Editing a minibinder against pseudoazurin

A loop proline, next to a histidine and near two methionines, marked the binding site on pseudoazurin, a copper-containing electron carrier from Alphaproteobacteria. The starting design, a 71-residue minibinder, met this patch with its third and fourth helices. All structures and binding effects here were computed, and only experiments could confirm them.

Target sequence: MRFVLPLLFFAGLFATGAHAEVHEVKMLNRNSTGNMVYEPDFVRLKPGDSIRFRAANVSHDAASIPEMLPAGAEAFKGKINEEIEVTFTAPGTYGIKCIPHYGMGMVMLVQVGDEPVDAIAVPERLPPLAKRRFQEILQRAKNPEAGG

Starting binder sequence: QTKEEYYEKLAEKVMTDERTEKLSELDSEDLFFGYKIIIDAMVERMTDEEELEEAIAKMQKLLDEKIEEEQ

Computed backbone of the complex, before any changes:
């Protein structure tokens, strides 16, 4: 009499059908919001989404701002004109700069997760024009009907 | 000539090891306008990435200081 029970309990780890998205961000000399810009300059992501940076104009890059990097996130630094693709997994607020044009305020925000825009804080110790640009980005994100 | 032409000529002097004294005499608006032209000229002509980043950091610091002095 044999009753070797089902050894095969496959708890199949079905990968949920969550589609990781790749968002494109252009690095530009100018758009309707100003000079030396990312477009878009605010992106909300789910964990696992990616951004591909497009060198639409020359002399730009994309690098993490160390003071604006969530716990557990990996820093990144593209070369000038390099079209890097970055996957964002750690929840939180990421600041991204163009190293050559950081002093001119060439920055963007990435929010991974559902934290409200009103809860996003900008560090005090940033270049003045970068801080101003972050404030403008947040104002537009709070008022999406006025956003261009 | 135009401000753009002026700053292009100044960028050449900065890259040929001329003094940054003229840059420090500018107010923040003029320095901001010239910053892009000078940085783009440096990016185009300098091949050593570490030297380029150091030069960018010096320009950034100068601009930041001028803006803060005027506030």
């Amino acid at each position: 009499m044999r009753f070797v029970l089902p050894l095969l309990f496959f708890a199949g780890l079905f990968a949920t059908g969550a589609h990781a998205e790749v968002h494109e961000v252009k690095m530009l000399n100018r758009n309707s919001t100003g000079n030396m810009v990312y477009e878009p300059d605010f992106v909300r992501l789910k964990p696992g989404d990616s951004i591909r940076f497009r060198a639409a104009n020359v002399s730009h890059d994309a690098a993490s701002i160390p003071e604006m990097l969530p716990a557990g996130a990996e820093a990144f630094k593209g070369k000038i004109n390099e079209e890097i693709e970055v996957t964002f997994t750690a929840p939180g607020t990421y600041g991204i700069k163009c190293i050559p044009h950081y002093g001119m305020g060439m920055v963007m925000l990435v929010q991974v997760g559902d934290e409200p825009v009103d809860a996003i804080a900008v560090p005090e110790r940033l270049p003045p024009l970068a801080k101003r640009r972050f404030q403008e980005i947040l104002q537009r994100a709070k008022n999406p009907e006025a956003g261009g | 000539q135009t401000k753009e032409e002026y700053y292009e000529k100044l960028a050449e002097k900065v890259m040929t090891d001329e003094r940054t004294e003229k840059l420090s005499e500018l107010d923040s608006e003029d320095l901001f306008f010239g910053y892009k032209i000078i940085i783009d000229a440096m990016v185009e002509r300098m091949t050593d990435e570490e030297e380029l980043e150091e030069a960018i950091a010096k320009m950034q610091k100068l601009l930041d200081e001028k803006i803060e002095e005027e506030q």

The starting design served as the current lead. The L63K variant was predicted to bind less strongly than the lead. In helix 4, L63 had only grazed target G103 and L129, and the variant could not be placed reliably. A charge may have been unwelcome beside that nonpolar surface.

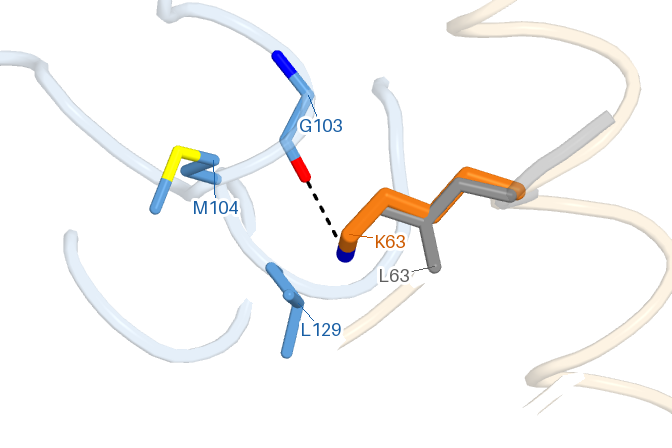
L63K near target G103, M104 and L129, with the old side chain in gray, the new one in orange and target residues in blue. Dashes in these pictures mark polar contacts in a single prediction; the description keeps to bonds found in a majority of the models.

The predicted consequence of V43F was weakened binding. In helix 3, V43 had rested against target S59 and I80. No dependable pose emerged with phenylalanine, perhaps because the ring was too large for that space.

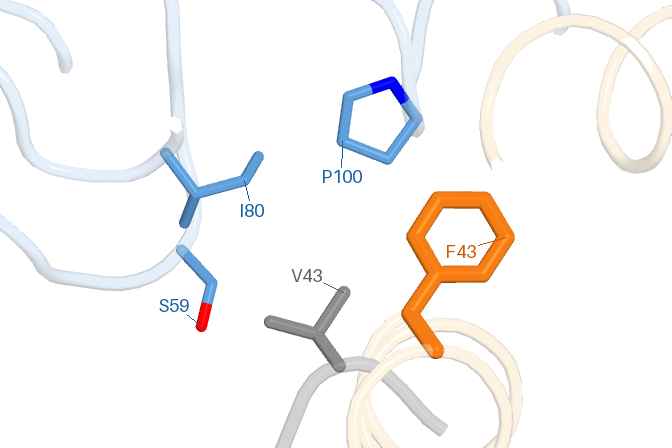
V43F with target S59, I80 and P100.

With K36Q, I39W and D64W applied together, binding was expected to go down. In the lead, K36 lay against target M36 and M104, I39 against target P100, and D64 against target P128. The variant's position was uncertain. Two tryptophans could have crowded the prolines, but no single edit could be blamed.

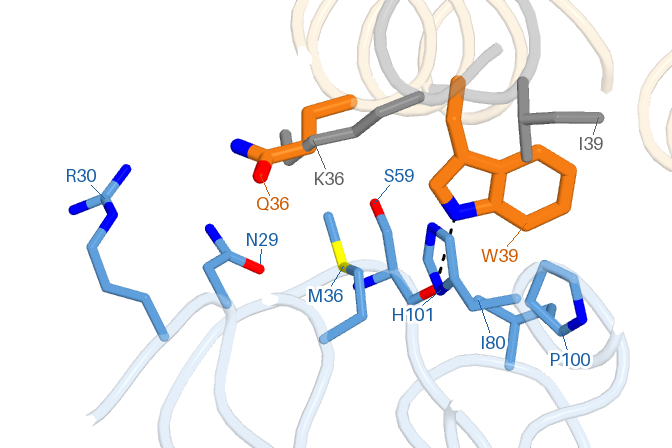
I39W and K36Q near target M36, P100 and H101.

The variant combining F32M, K36Q and E68A was predicted to bind less strongly than the current lead. F32 had covered target M104 and L129, K36 had met both target methionines, and E68 had just brushed target P128. Without a reliable pose, the cause remained open.

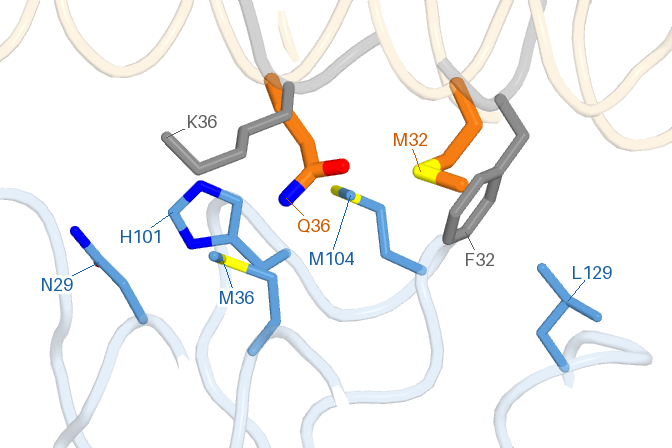
K36Q and F32M, overlaid on the earlier design's pose, with target M36, M104 and L129.

For D40L, the computed consequence was weaker binding. In helix 3, D40 had formed a hydrogen bond with target H101. Leucine cannot supply that bond, which may explain why the variant found no clear binding position.

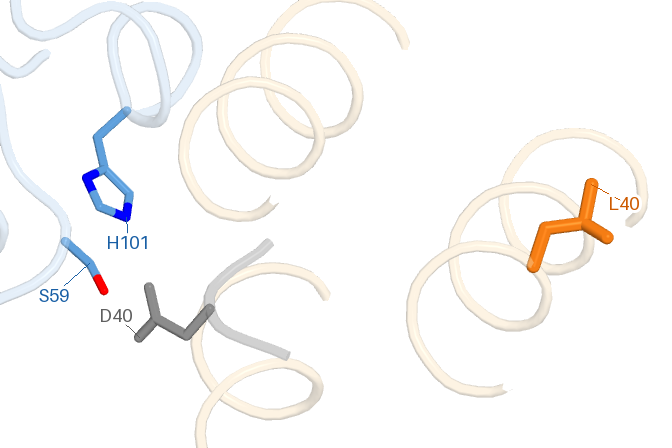
D40L, overlaid on the earlier design's pose, with target S59 and H101.

When K36Y, I39S and V43A were applied, predicted binding fell. The original helix 3 residues had spanned target M36, M104, P100, S59 and I80. Shrinking two of them plausibly cost nonpolar contact, although the tyrosine could also have contributed, and the new pose was too uncertain to tell.

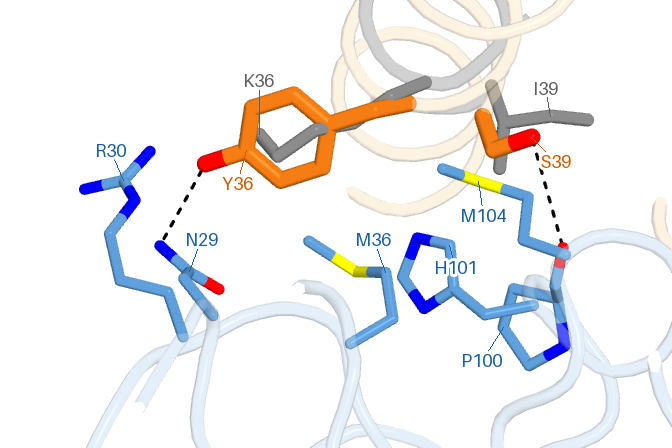
K36Y and I39S near target M36, P100, H101 and M104.

The I67L variant was modelled as binding less strongly than the current lead. Near the end of helix 4, I67 had leaned on target L129, and its replacement left the pose unresolved. The two side chains are equal in size, so branching may have mattered. The starting design remained the lead.

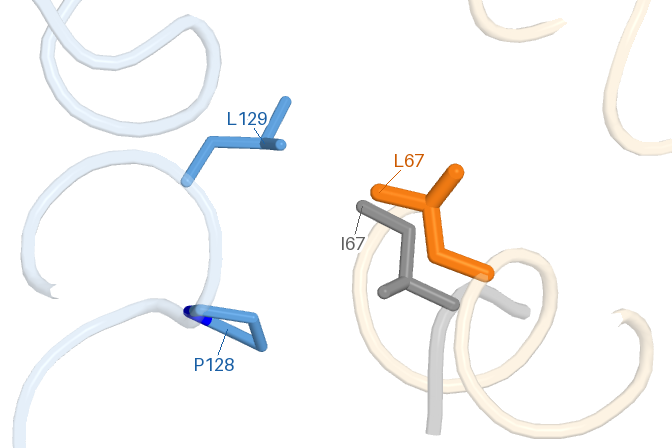
I67L with target P128 and L129.

The predicted consequence of S24E, F32Q and K36E was greatly strengthened binding. In helix 3, E36 kept the contact with target M36, gave up target M104 and formed a salt bridge with target R30. Q32 still met target L129 but also left M104. Position 24, in helix 2, had no steady contact before or after. The binder shifted, losing the contact of I39 with target P100 and the hydrogen bond of D40 with target H101. Replacing a positive charge with a negative one near an arginine was a plausible benefit, but no edit was isolated. All three were carried forward in the new lead.

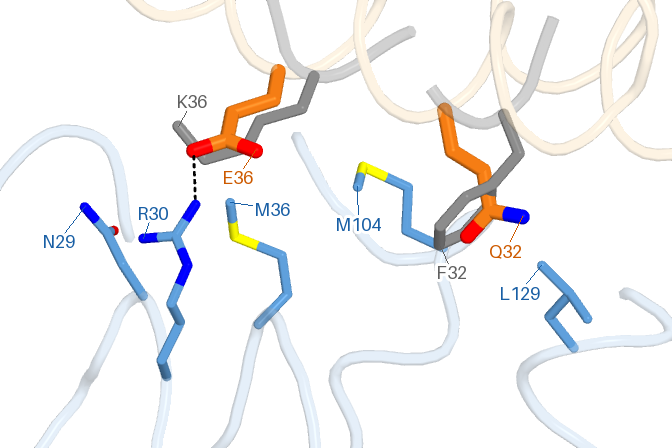
K36E and F32Q with target R30, M36, M104 and L129.

With I56A applied to that lead, predicted binding went up. In helix 4, alanine sat against target P100 as isoleucine had. Elsewhere, binder Y35 gained a hydrogen bond to the backbone of target G103, and I39 settled onto target P100 and H101. The smaller side chain may have let the helices seat better around the proline. The gain came despite the loss of E36's salt bridge to target R30, D40's hydrogen bond to target S59 and L63's contact with target M104. I56A was kept.

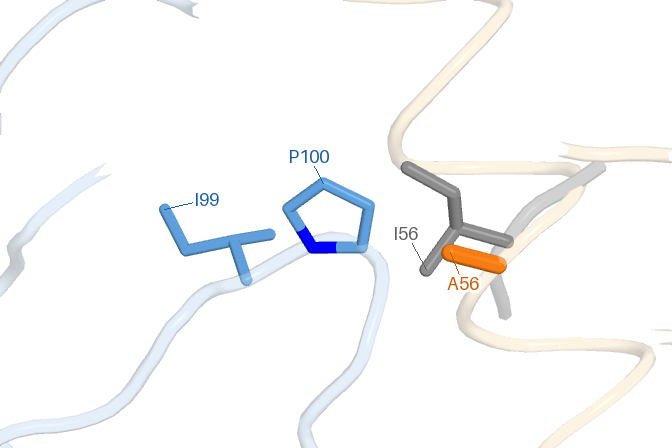
I56A with target I99 and P100.

The variant carrying I39F, E49Y and M59F was predicted to bind about as strongly as the current lead. F39 kept target P100 and exchanged H101 for S59 and I80. In helix 4, Y49 stayed against target K79 and I80 but lacked glutamate's hydrogen bond to the I80 backbone, while F59 reached target M104 from a position with no steady contact before. Binder Y35 moved from target G103 and M104 to H101, losing its bond to G103. D40 regained its bond to target S59, and L63 met target G103. Gains and losses seemed to cancel, and the edits were not kept.

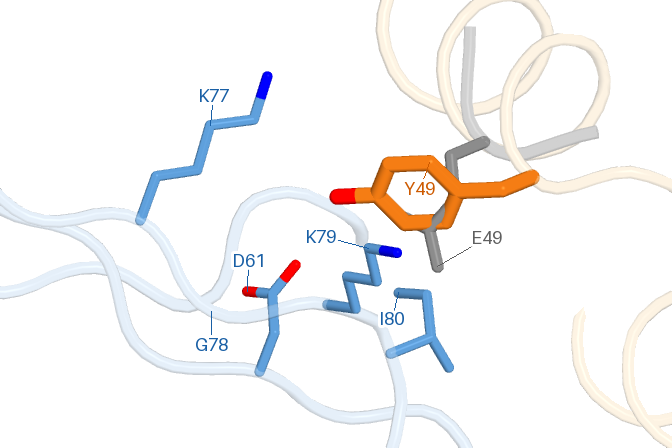
E49Y near target D61, K77, K79 and I80.

The computed consequence of Y7F was stronger binding. This helix 1 position made no steady contact with the target in either form, so contacts did not explain the result. Removing the hydroxyl might have improved the binder's internal packing. Y7F joined the current lead.

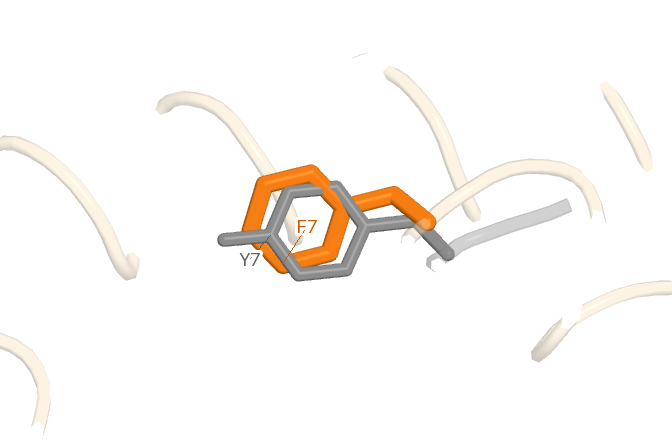
Y7F, with no target residue close enough to be drawn.

When I39F was applied alone, predicted binding went down. The ring again kept target P100 and traded H101 for S59 and I80. Binder Y35 lost its hydrogen bond and packing with target G103, and L52 lost target I80. New contacts of Q32, A56 and L63 with target M104, I99 and G103, respectively, did not compensate. The larger side chain appeared to disturb its neighbours, as it may have done in the earlier combination.

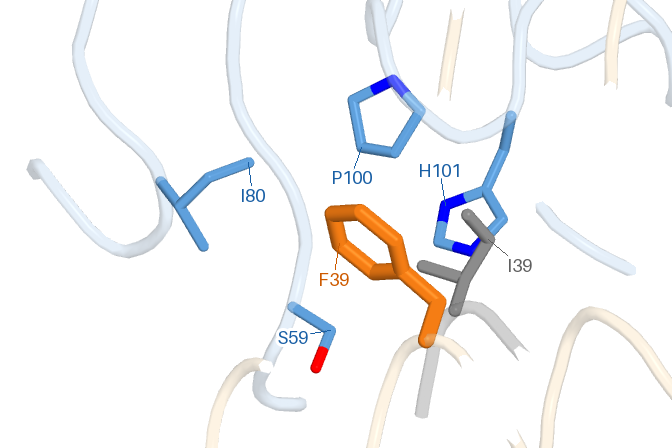
I39F with target S59, I80, P100 and H101.

The variant with V14K, I39F and E49Y was predicted to bind far less strongly than the current lead. V14, in a binder loop, had no steady target contact, whereas I39 had met target P100 and H101, and E49 target K79 and I80. No trustworthy pose remained. I39F and E49Y had been tolerated alongside M59F, so adding the lysine or lacking F59 might have mattered, though the lead had also changed at position 7.

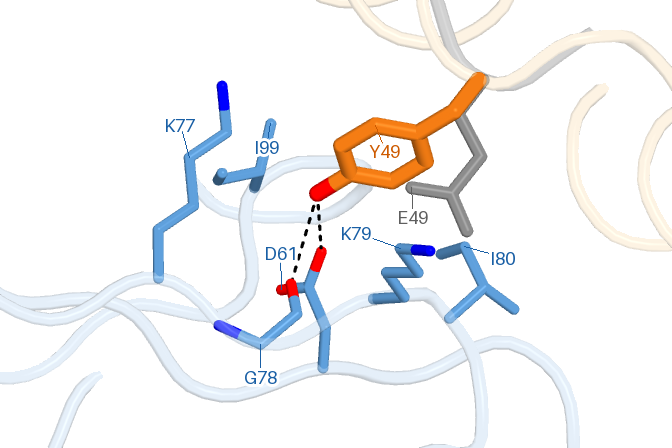
E49Y near target K77, K79, I80 and I99.

The predicted consequence of L52F was greatly weakened binding. In helix 4, L52 had nestled against target I80, and the variant could not be positioned with confidence. Binder V43 and E49 also touched that isoleucine, probably leaving little room for a rigid ring.

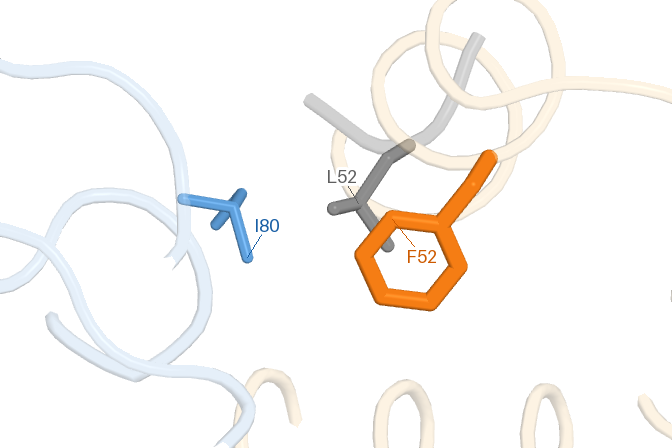
L52F, overlaid on the earlier design's pose, with target I80.

With L63F, D64N and I67H applied, binding was expected to drop sharply. L63 had skimmed target G103 and L129, D64 had lain against target P127 and P128, and I67 against target P128 and L129. The new arrangement was uncertain. Added bulk at 63 or a polar ring at 67 could have spoiled the fit to this nonpolar stretch, but the three effects could not be separated.

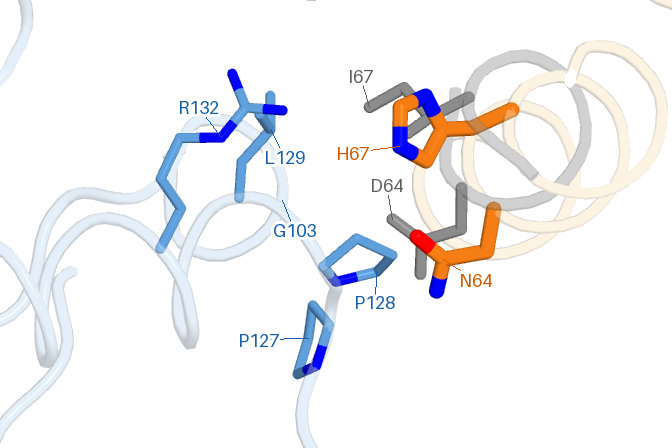
D64N and I67H near target P127, P128, L129 and R132.

The E49Y variant was predicted to bind less strongly than the current lead. Tyrosine still touched target I80 but lost the backbone hydrogen bond and the contact with target K79. It instead bonded to target D61 and lay against target K77. Binder E53 also ceased to sit near the like charge of target D61, yet these gains apparently did not replace glutamate's hold on the loop. The edit was dropped.

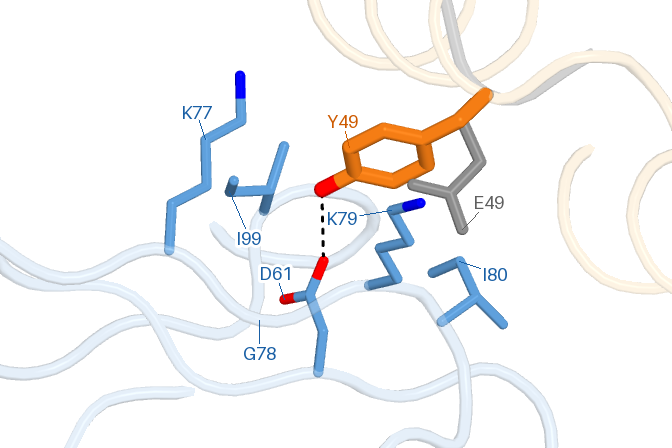
E49Y with target D61, K77, K79 and I80.

The best design overall carried Y7F, S24E, F32Q, K36E and I56A. It was predicted to bind far more strongly than the start, with a confidently modelled interface.

Final binder sequence: QTKEEYFEKLAEKVMTDERTEKLEELDSEDLQFGYEIIIDAMVERMTDEEELEEAAAKMQKLLDEKIEEEQ

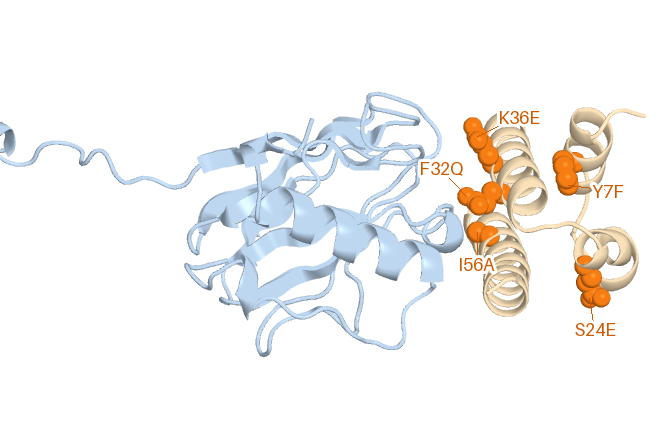
The final complex, with the target in pale blue, the binder in pale orange and side chains that differ from the start as orange spheres.

The predictions favored a binder that surrounded target P100 with a small residue at 56, isoleucine at 39 and tyrosine at 35, the last bonding to the backbone of target P100 and G103. Around target I80, they favored moderate aliphatic side chains, V43 and L52, together with hydrogen bonds from E49 to the I80 backbone and from D40 to target S59. Binder E53 paired with target K77, although it lay near the like charge of target D61.

On the other flank, D64 and the branched I67 covered target P127 to L129, and Q60 met target G103. Polar Q32 and acidic E36, against target L129 and the methionines, were favored as a set with E24, though the salt bridge to target R30 did not persist. The predictions argued against single aromatic replacements at 39, 43, 49 and 52, lysine at 63, and leucine at 40 or 67.